Target, a DNA-binding MarR family transcriptional regulator from Micrococcaceae: MTGTSNPAASLKVATDAWEALFRAQVAVMRQITAMPEFGKLSMREYDVLFNLRTCPGGKSRMVDLNKQLLISQPSLSRMVTRLEDQGLVVREADPDDHRAMQLSLTEAGRKLQQEIGREHVKHLHNLLGTALTEEEFHELERLSTKLREAVQ

Starting binder, a minibinder of 68 residues: SRSRLFYLATQALYSADDAEDFVRRMRRLYRRFAGDGDEGAEEILRDHFDFYRFMYGPDLDFDESMRQ

Folding the sequences together gives this model.
């Protein structure tokens, strides 16, 4: 007994839709990673700063940050090391578990995140704001959420 | 067919052991499906290649990688 009893779509219809979604994601990400605000930091390095800025308590363990960023653990580790070397992020021992390390932004990291973020929001809106109508974006969100929940 | 290529490229994306293995698998698919100048096949492979780059961040170039 399941809550997934929609009538079966044809294989071609389902796979065509999935392929279109995948290729749309790649097309959008191609544009985002090329945005001019990502000169000092890559888009992925900026995502590290953003997630540390917005995480509860302002501190995050590496494993939790990795879950949020959907990138490989070795890539995240290298990025964090580079950000730490630049004085943007610090590691410190978790006071409740000396074997665990927590990450947080320095003041320089916080300021750089704001600087890049102000431009990023403008460029992201320019990229996406007229690509679809408001109603089409709502439907995309609904369908994408529905698909994600159905395959979990 | 292109549906089969998409499936195989997706397998390479999620099953490769590392970047070198991924590039090796993609090169094999490129020679098999895009070697005759099939632009649609090349576009599929470029999209999967770029997705890998976004996920793992390697300094890779599609045209250089497929040439080798």
């Amino acid at each position: 007994m399941t809550g997934t009893s929609n009538p079966a779509a044809s294989l071609k219809v389902a796979t065509d839709a999935w392929e279109a979604l995948f290729r749309a994601q790649v097309a959008v990400m191609r544009q985002i990673t090329a945005m001019p605000e990502f000169g000092k930091l890559s888009m992925r390095e900026y995502d590290v700063l953003f997630n540390l800025r917005t995480c509860p308590g302002g501190k995050s363990r590496m494993v939790d940050l990795n879950k949020q960023l959907l990138i490989s653990q070795p890539s995240l580790s290298r990025m964090v090391t580079r950000l730490e070397d630049q004085g943007l992020v610090v590691r410190e021992a978790d006071p409740d578990d000396h074997r665990a390390m927590q990450l947080s932004l320095t003041e320089a990291g916080r300021k750089l995140q704001q600087e890049i973020g102000r431009e990023h929001v403008k460029h992201l809106h320019n990229l996406l704001g007229t690509a679809l109508t408001e109603e089409e974006f709502h439907e995309l969100e609904r369908l994408s959420t529905k698909l994600r929940e159905a395959v979990q | 067919s292109r549906s089969r290529l998409f499936y195989l490229a997706t397998q390479a994306l999620y099953s490769a052991d590392d970047a070198e293995d991924f590039v090796r698998r993609m090169r094999r698919l490129y020679r098999r499906f895009a070697g005759d100048g099939d632009e649609g096949a090349e576009e599929i492979l470029r999209d999967h290649f770029d997705f890998y780059r976004f996920m793992y961040g390697p300094d890779l170039d599609f045209d250089e990688s497929m040439r080798q």

The site on the target comprised a helical stretch from Trp18 to Thr33, bearing the hydrophobic Phe22, Val26 and Met29 and the basic Arg23 and Arg30, together with residues around Arg44 and from Leu69 to Met79. The binder approached it with its first and third helices. Every structure and change in binding described here was computed, not measured.

## Variant 1: Gly40Glu and Phe51Tyr

In the binder's third helix, Gly40 had no lasting target contact, while Phe51 packed on the target's Phe22, Gln25 and Val26. With these mutations, predicted binding was essentially unaffected, and the starting design was retained. Glu40 found no partner. Tyr51 kept Phe22 and Val26, suggesting that the site had room for a hydroxyl on the ring.

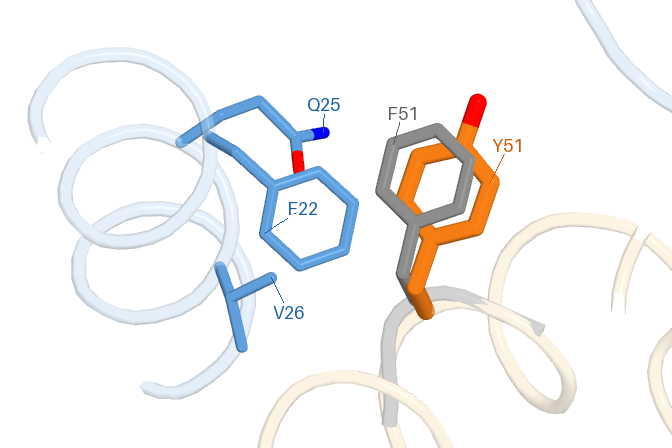
Phe51Tyr with the target's Phe22, Gln25 and Val26, showing the old side chain in gray, the new one in orange and target residues in blue. These views use one predicted model apiece and draw its polar contacts as dashes; the text goes by what most predictions agree on, which may be fewer bonds.

## Variant 2: Ser3Phe, Phe6Ile and Tyr56Phe

In the binder's first helix, Ser3 was free of the target and Phe6 lay against its Trp18, Glu19 and Phe22. Tyr56, in the third helix, touched the target's Ser72 and Ser75. Per the model, the variant probably had lower affinity, and it was dropped. It could not be placed reliably on the target, so blame could not be assigned, although isoleucine may have covered Trp18 and Phe22 poorly.

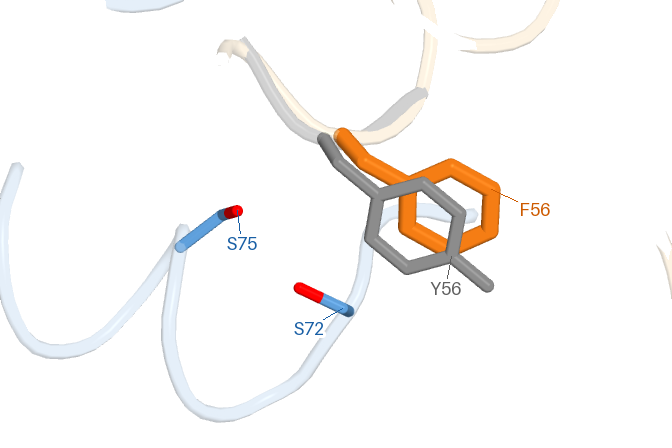
Tyr56Phe with the target's Ser72 and Ser75.

## Variant 3: Gln11Glu and Tyr56His

Binder Gln11, in the first helix, made no steady contact. Tyr56 packed on the target's Ser72 and had a backbone hydrogen bond with Ser75. Predicted affinity was similar to that of the starting design, which stayed in place. Glu11 remained unengaged, while His56 preserved both interactions and added a hydrogen bond to Ser72, without evident benefit.

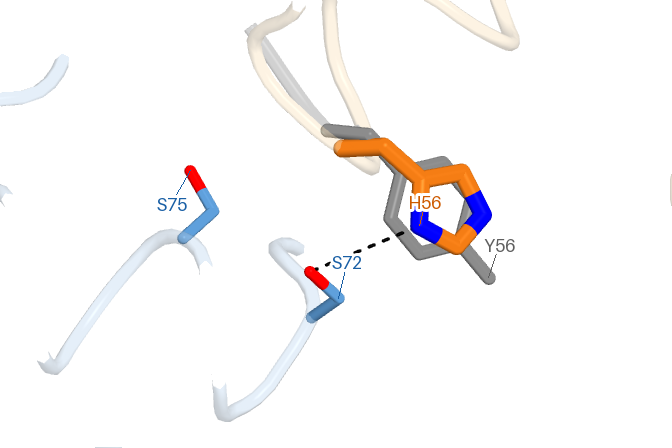
Tyr56His with the target's Ser72 and Ser75.

## Variant 4: Asp47Glu, Asp50Glu and Phe54Ala

Along the binder's third helix, Asp47 formed salt bridges with the target's Arg23 and Arg30, Asp50 paired with Arg30, and Phe54 covered Val26, Met29, Arg30 and Thr33. Following these mutations, the binder was predicted to bind more weakly, and they were discarded. No dependable complex emerged. Removing the ring could have left a hydrophobic gap, and the longer acids could have misaligned the salt bridges.

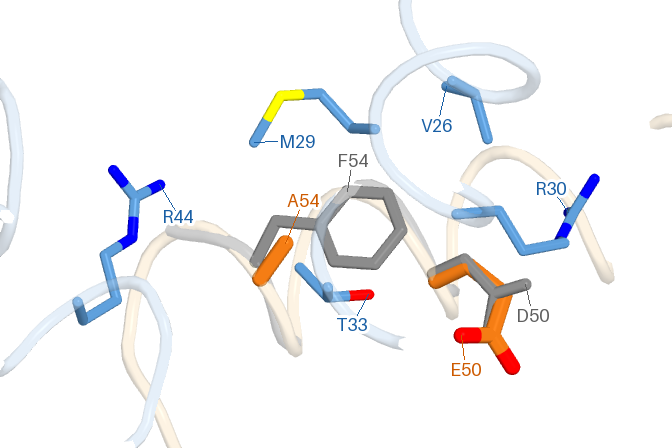
Phe54Ala and Asp50Glu laid onto the earlier design's pose, with the target's Val26, Met29, Arg30, Thr33 and Arg44.

## Variant 5: Phe6Met, Phe51Trp and Met55Asp

Binder Phe6 and Phe51 both packed on the target's Phe22 and its neighbors, while Met55 only grazed Arg44 and Leu70 to Ser72. Modeling suggested that the binder retained its affinity, and the variant was not adopted. Met6 touched only Glu19, but Trp51 reached the target's Met29 and Asp55 formed a salt bridge with Arg44. The backbone hydrogen bond with the target's Ser75 passed from Tyr56 to Asp55. Gains and losses may have canceled.

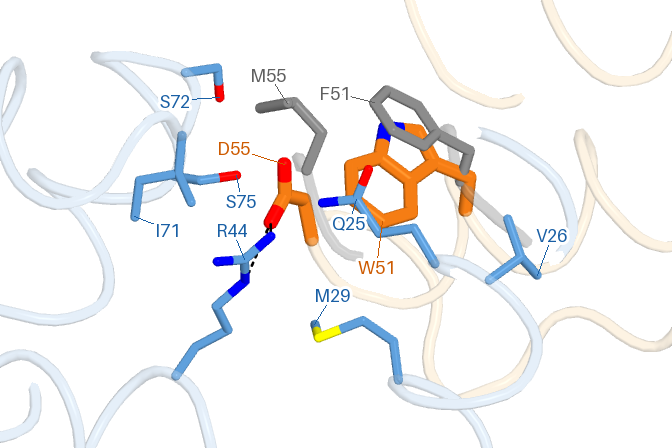
Phe51Trp and Met55Asp with the target's Gln25, Val26, Met29, Arg44, Ile71, Ser72 and Ser75.

## Variant 6: Thr10Gln, Phe51Tyr and Gly57Asp

Binder Thr10, in the first helix, and Gly57, in the loop after the third, lacked steady contacts. Phe51 sat on the target's Phe22, Gln25 and Val26. Predicted binding improved, making this the best design so far. Gln10 hydrogen-bonded to the target's Trp18, Asp57 brushed Ser75 and Arg78, and Tyr51 kept the old packing, although Phe54 left Val26. Since Tyr51 had brought no gain in variant 1, glutamine's longer reach or an acid near Arg78 seemed likelier explanations.

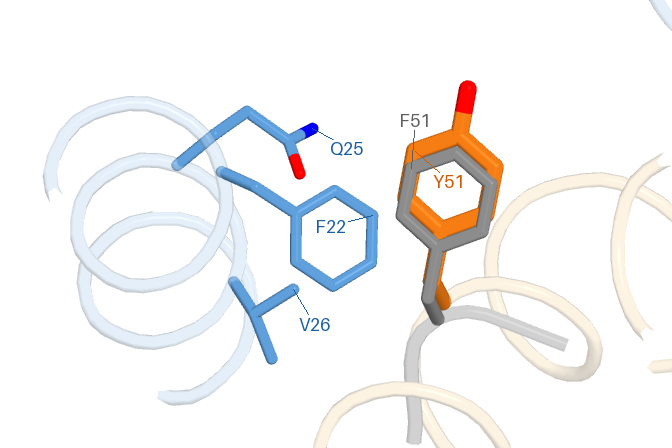
Phe51Tyr with the target's Phe22, Gln25 and Val26.

## Variant 7: Phe6Leu and Leu13Ala

Phe6 and Leu13, on the binder's first helix, both touched the target's Phe22, with Phe6 also covering Trp18 and Glu19. The model indicated that affinity probably fell sharply, and the pair was rejected. The binder's position became uncertain. Shrinking both side chains plausibly removed much of this helix's hold on the target's aromatic patch.

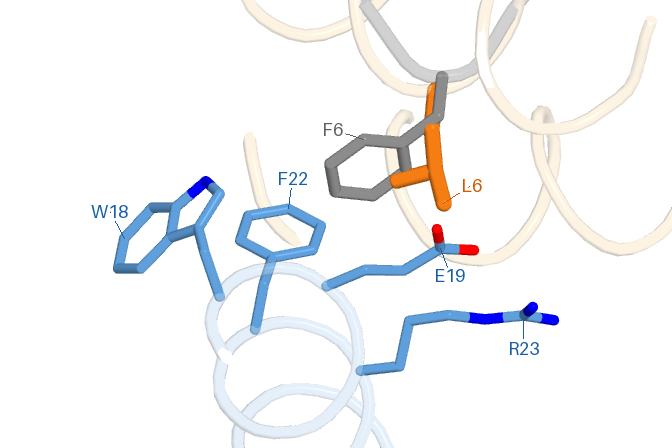
Phe6Leu laid onto the earlier design's pose, with the target's Trp18, Glu19, Phe22 and Arg23.

## Variant 8: Asp50Glu and Tyr51Val

Binder Asp50 paired with the target's Arg30, and Tyr51 spanned Phe22, Gln25 and Val26. Predicted affinity was lower than for the best design so far, so neither mutation was kept. Glu50 lost the salt bridge, and Val51 reached only Phe22. Binder Phe54 traded the target's Arg30 and Thr33 for Met43, Arg44 and Ile71. Both a mispositioned carboxylate and a missing ring may have contributed.

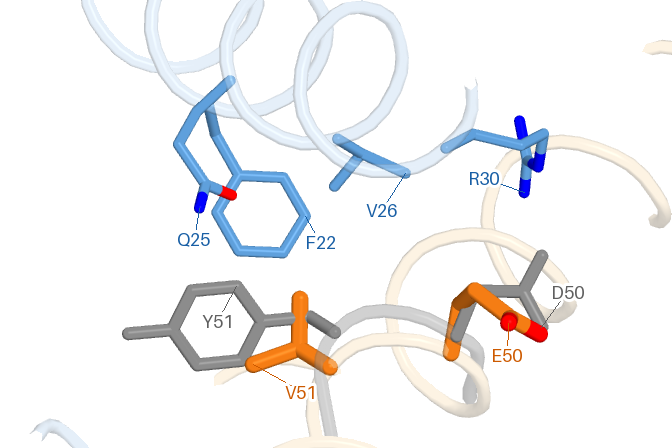
Tyr51Val and Asp50Glu with the target's Phe22, Gln25, Val26 and Arg30.

## Variant 9: Glu43Ser

Glu43, in the binder's third helix, formed a salt bridge with the target's Arg23. Following this mutation, the binder was predicted to bind more strongly, and it became the best design so far. Ser43 made a hydrogen bond to the same arginine. Because binder Asp47 already paired with Arg23, a short neutral partner may have suited it better than another acid, which is more costly to strip of water.

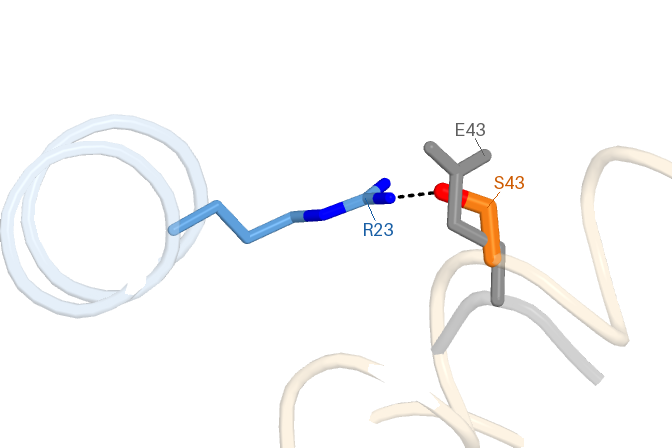
Glu43Ser with the target's Arg23.

## Variant 10: Phe6Ile and Met55Leu

Binder Phe6 rested on the target's Trp18, Glu19 and Phe22, and Met55 now packed on Leu70 and Ile71. Modeling suggested a large loss of affinity, and the variant was set aside. No trustworthy binding mode was found. Ile6 had also featured in the unsuccessful variant 2, which cast suspicion on it, though branched leucine might also have fitted less well than flexible methionine.

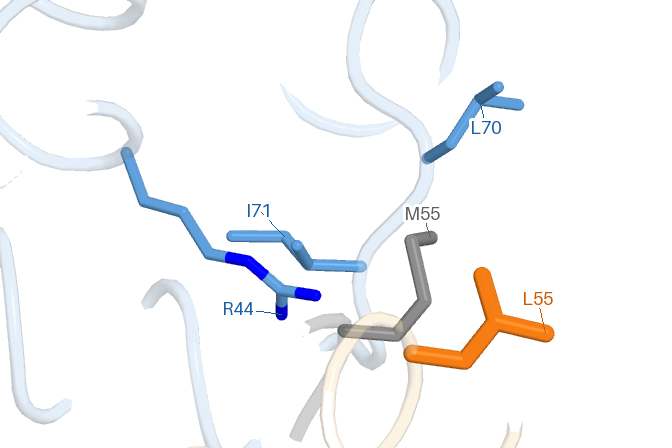
Met55Leu with the target's Arg44, Leu70 and Ile71.

## Variant 11: Tyr56Met

Binder Tyr56 packed on the target's Ser72 and made backbone hydrogen bonds with Ser75 and Arg78. Predicted binding was largely unchanged, and the mutation was not carried forward. Met56 kept the contacts with Ser72 and Ser75. The ring therefore appeared dispensable, perhaps because backbone interactions depend little on the side chain.

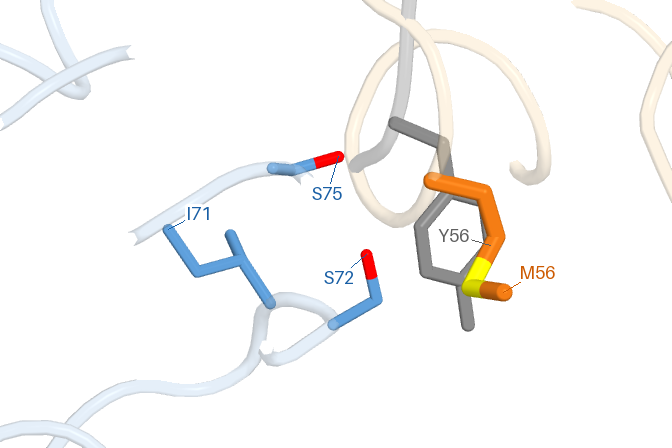
Tyr56Met with the target's Ile71, Ser72 and Ser75.

## Variant 12: Asp47Glu, His48Phe and Phe54Leu

In the binder's third helix, Asp47 bridged the target's Arg23 and Arg30, His48 touched Phe22, and Phe54 lay across Met29, Arg30 and Thr33. According to the model, affinity probably dropped steeply, and all three mutations were rejected. The complex was too uncertain to interpret. Each mutation preserved charge or packing ability but altered shape, which may have mattered along this closely engaged face.

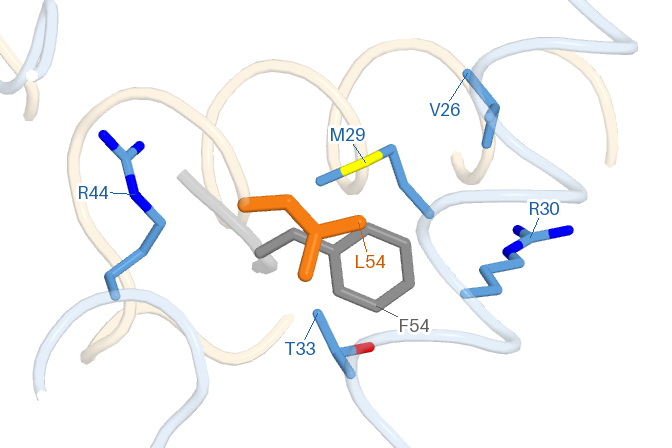
Phe54Leu with the target's Val26, Met29, Arg30, Thr33 and Arg44.

## Variant 13: Tyr14Ala, Arg46Met and Tyr56His

Binder Tyr14 skimmed the target's Phe22, Arg46 skimmed Arg30, and Tyr56 engaged Ser72, Ser75 and Arg78. Predicted affinity was higher, and this became the best design so far. Ala14 made no contact, Met46 remained marginal, and His56 kept Ser72 and Ser75. The contacts did not explain the gain, but removing a positive charge beside the target's Arg30 may have eased repulsion.

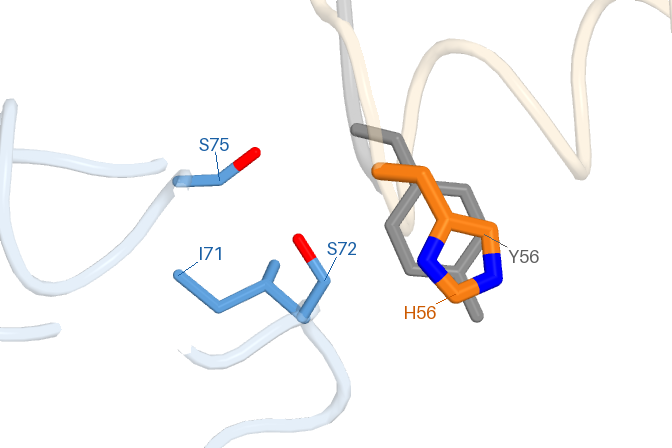
Tyr56His with the target's Ile71, Ser72 and Ser75.

## Variant 14: Leu13Glu and Ser43Glu

Binder Leu13 packed on the target's Phe22, and Ser43 hydrogen-bonded to Arg23. With both replaced, the binder was expected to bind far more weakly, and the variant was dropped. Glu43 restored the original salt bridge, but Glu13 left Phe22 and binder Phe6 lost the target's Trp18. Undoing variant 9 probably cost something, and a charge beside the aromatic patch likely compounded it.

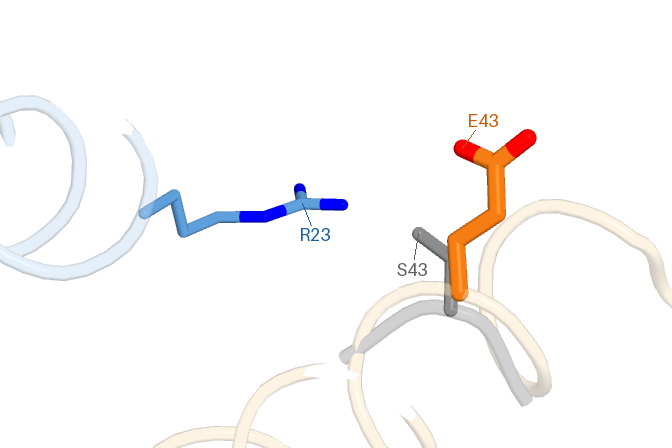
Ser43Glu with the target's Arg23.

## Variant 15: Asp36Glu and Pro58Leu

Asp36 and Pro58 lay in binder loops, neither in sustained contact with the target. Modeling suggested a large gain in affinity, giving a new best design so far. Glu36 stayed clear of the target, and Leu58 only grazed Ser75 and Arg78. Elsewhere, binder Tyr51 and Met55 gained packing on the target's Met29, and Ser43 added a backbone hydrogen bond with Arg23. The effect thus seemed indirect: removing the rigid proline may have let the third helix settle more closely.

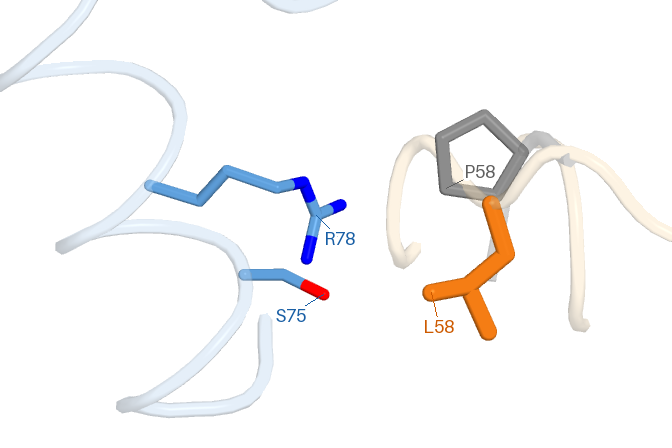
Pro58Leu with the target's Ser75 and Arg78.

## Variant 16: Asp50Tyr

Binder Asp50 both packed against the target's Arg30 and formed a salt bridge with it. Predicted binding suffered, and the aspartate was kept. Tyr50 still packed on Arg30 but could not pair with its charge, and binder Asp47 lost its bridge to that arginine too. Binder Tyr51 left the target's Met29 and gained Leu70. Together with variant 8, this suggested that Arg30 favored a short acid here.

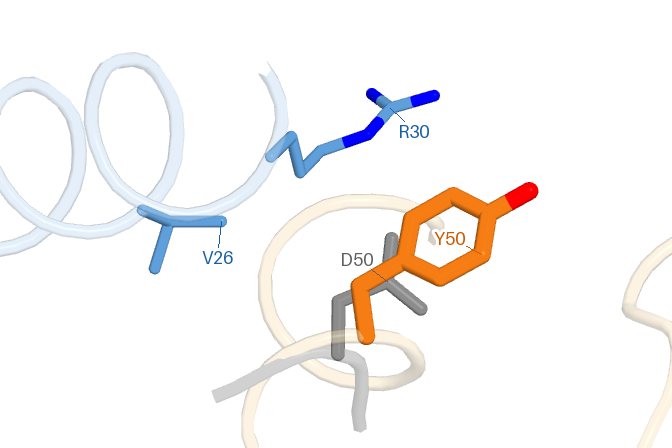
Asp50Tyr with the target's Val26 and Arg30.

## Variant 17: His48Phe and Phe54Leu

Binder His48 touched the target's Phe22, and Phe54 covered Met29, Arg30 and Thr33. Per the model, the pair probably lowered affinity greatly, and it was discarded. Phe48 kept Phe22, but Leu54 lost Arg30. Binder Tyr51 and Met55 came off the target's Met29, and Phe6 came off Trp18. New hydrogen bonds to the target's Arg44 and Ser72 apparently did not compensate. The pair could thus account for variant 12 without Asp47Glu, though its members were never separated.

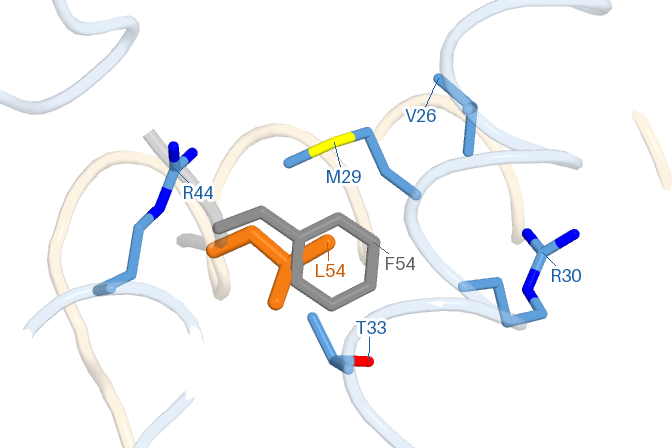
Phe54Leu with the target's Val26, Met29, Arg30, Thr33 and Arg44.

## Variant 18: Phe6Tyr

Binder Phe6 packed on the target's Trp18, Glu19 and Phe22. The variant's predicted affinity was lower, so phenylalanine stayed. Tyr6 held Glu19 and Phe22 but lost Trp18. The added hydroxyl may have displaced the ring, suggesting that being aromatic was not sufficient at this position.

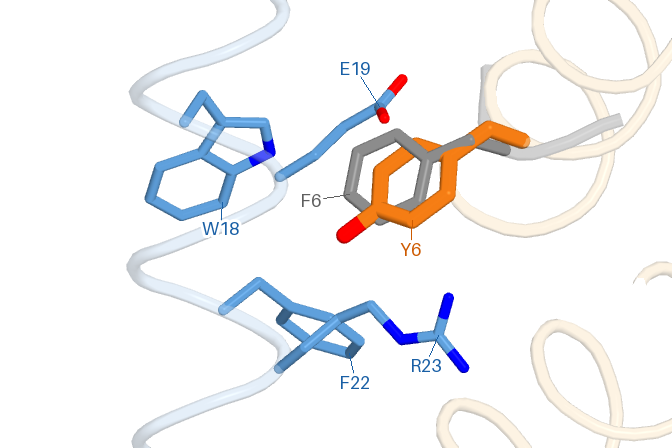
Phe6Tyr with the target's Trp18, Glu19, Phe22 and Arg23.

## Variant 19: Phe6Leu, Gln10Lys and Phe54Ile

Binder Phe6 covered the target's Trp18, Glu19 and Phe22, Gln10 hydrogen-bonded to Trp18, and Phe54 packed on Met29, Arg30 and Thr33. Following these mutations, the binder was predicted to bind more weakly, and they were not kept. Leu6 touched only Glu19, while Lys10 packed on Trp18 and Phe22 and formed a salt bridge with Glu19. Ile54 kept the old partners. Lysine probably replaced the lost ring only in part, and binder Arg2 now lay near the like-charged Arg23 of the target.

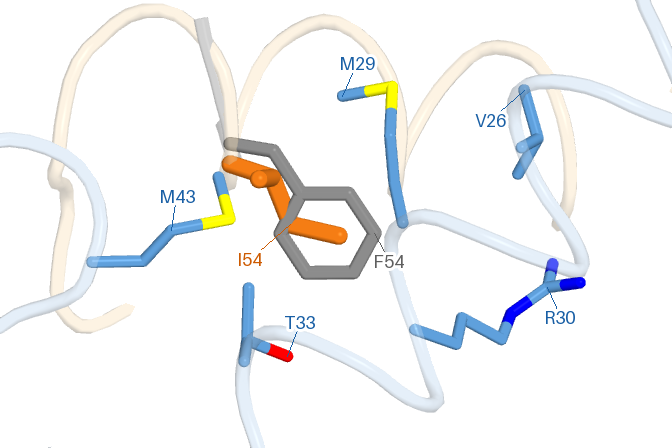
Phe54Ile with the target's Val26, Met29, Arg30, Thr33 and Met43.

## The final design

Variant 15 was the best design overall: SRSRLFYLAQQALASADDAEDFVRRMRRLYRRFAGEGDEGAESILMDHFDYYRFMHDLDLDFDESMRQ

It carried Thr10Gln, Tyr14Ala, Asp36Glu, Glu43Ser, Arg46Met, Phe51Tyr, Tyr56His, Gly57Asp and Pro58Leu. Its interface was modeled with confidence, and its predicted binding was far stronger than that of the starting design.

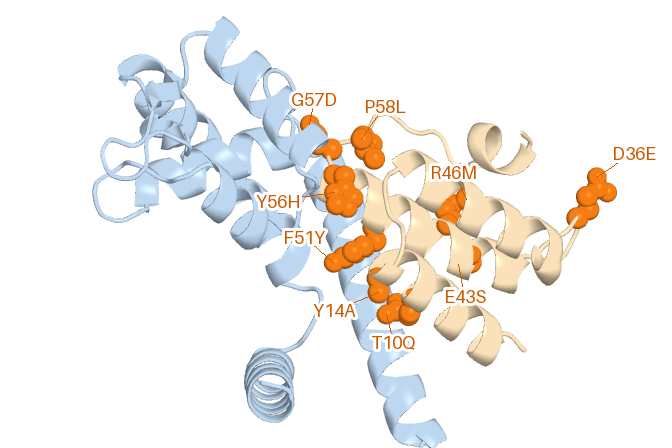
The final complex, with the target pale blue, the binder pale orange and side chains that differ from the start as orange spheres.

## What the target favored

The predictions favored hydrophobic cover for the target's Trp18 and Phe22, supplied by binder Phe6 and Leu13, with His48 alongside and Gln10 hydrogen-bonding to Trp18. Across the target's Val26, Met29 and Thr33, they favored large rings: phenylalanine, tyrosine or possibly tryptophan at binder position 51, and phenylalanine at 54, supported by Met55. The target's Arg23 and Arg30 were best served by aspartates at binder positions 47 and 50, a small neutral serine at 43, and perhaps no positive charge at 46. Position 56 accepted tyrosine, histidine or methionine, and the best design followed it with an acid near the target's Arg44 and Arg78 and with leucine in place of proline.

The predictions argued against tyrosine at binder position 6 or 50. Less directly, because these mutations came in combinations, they also disfavored isoleucine or leucine at 6, a small or charged residue at 13, lengthening the aspartates, phenylalanine at 48, and shrinking the side chains at 51 and 54.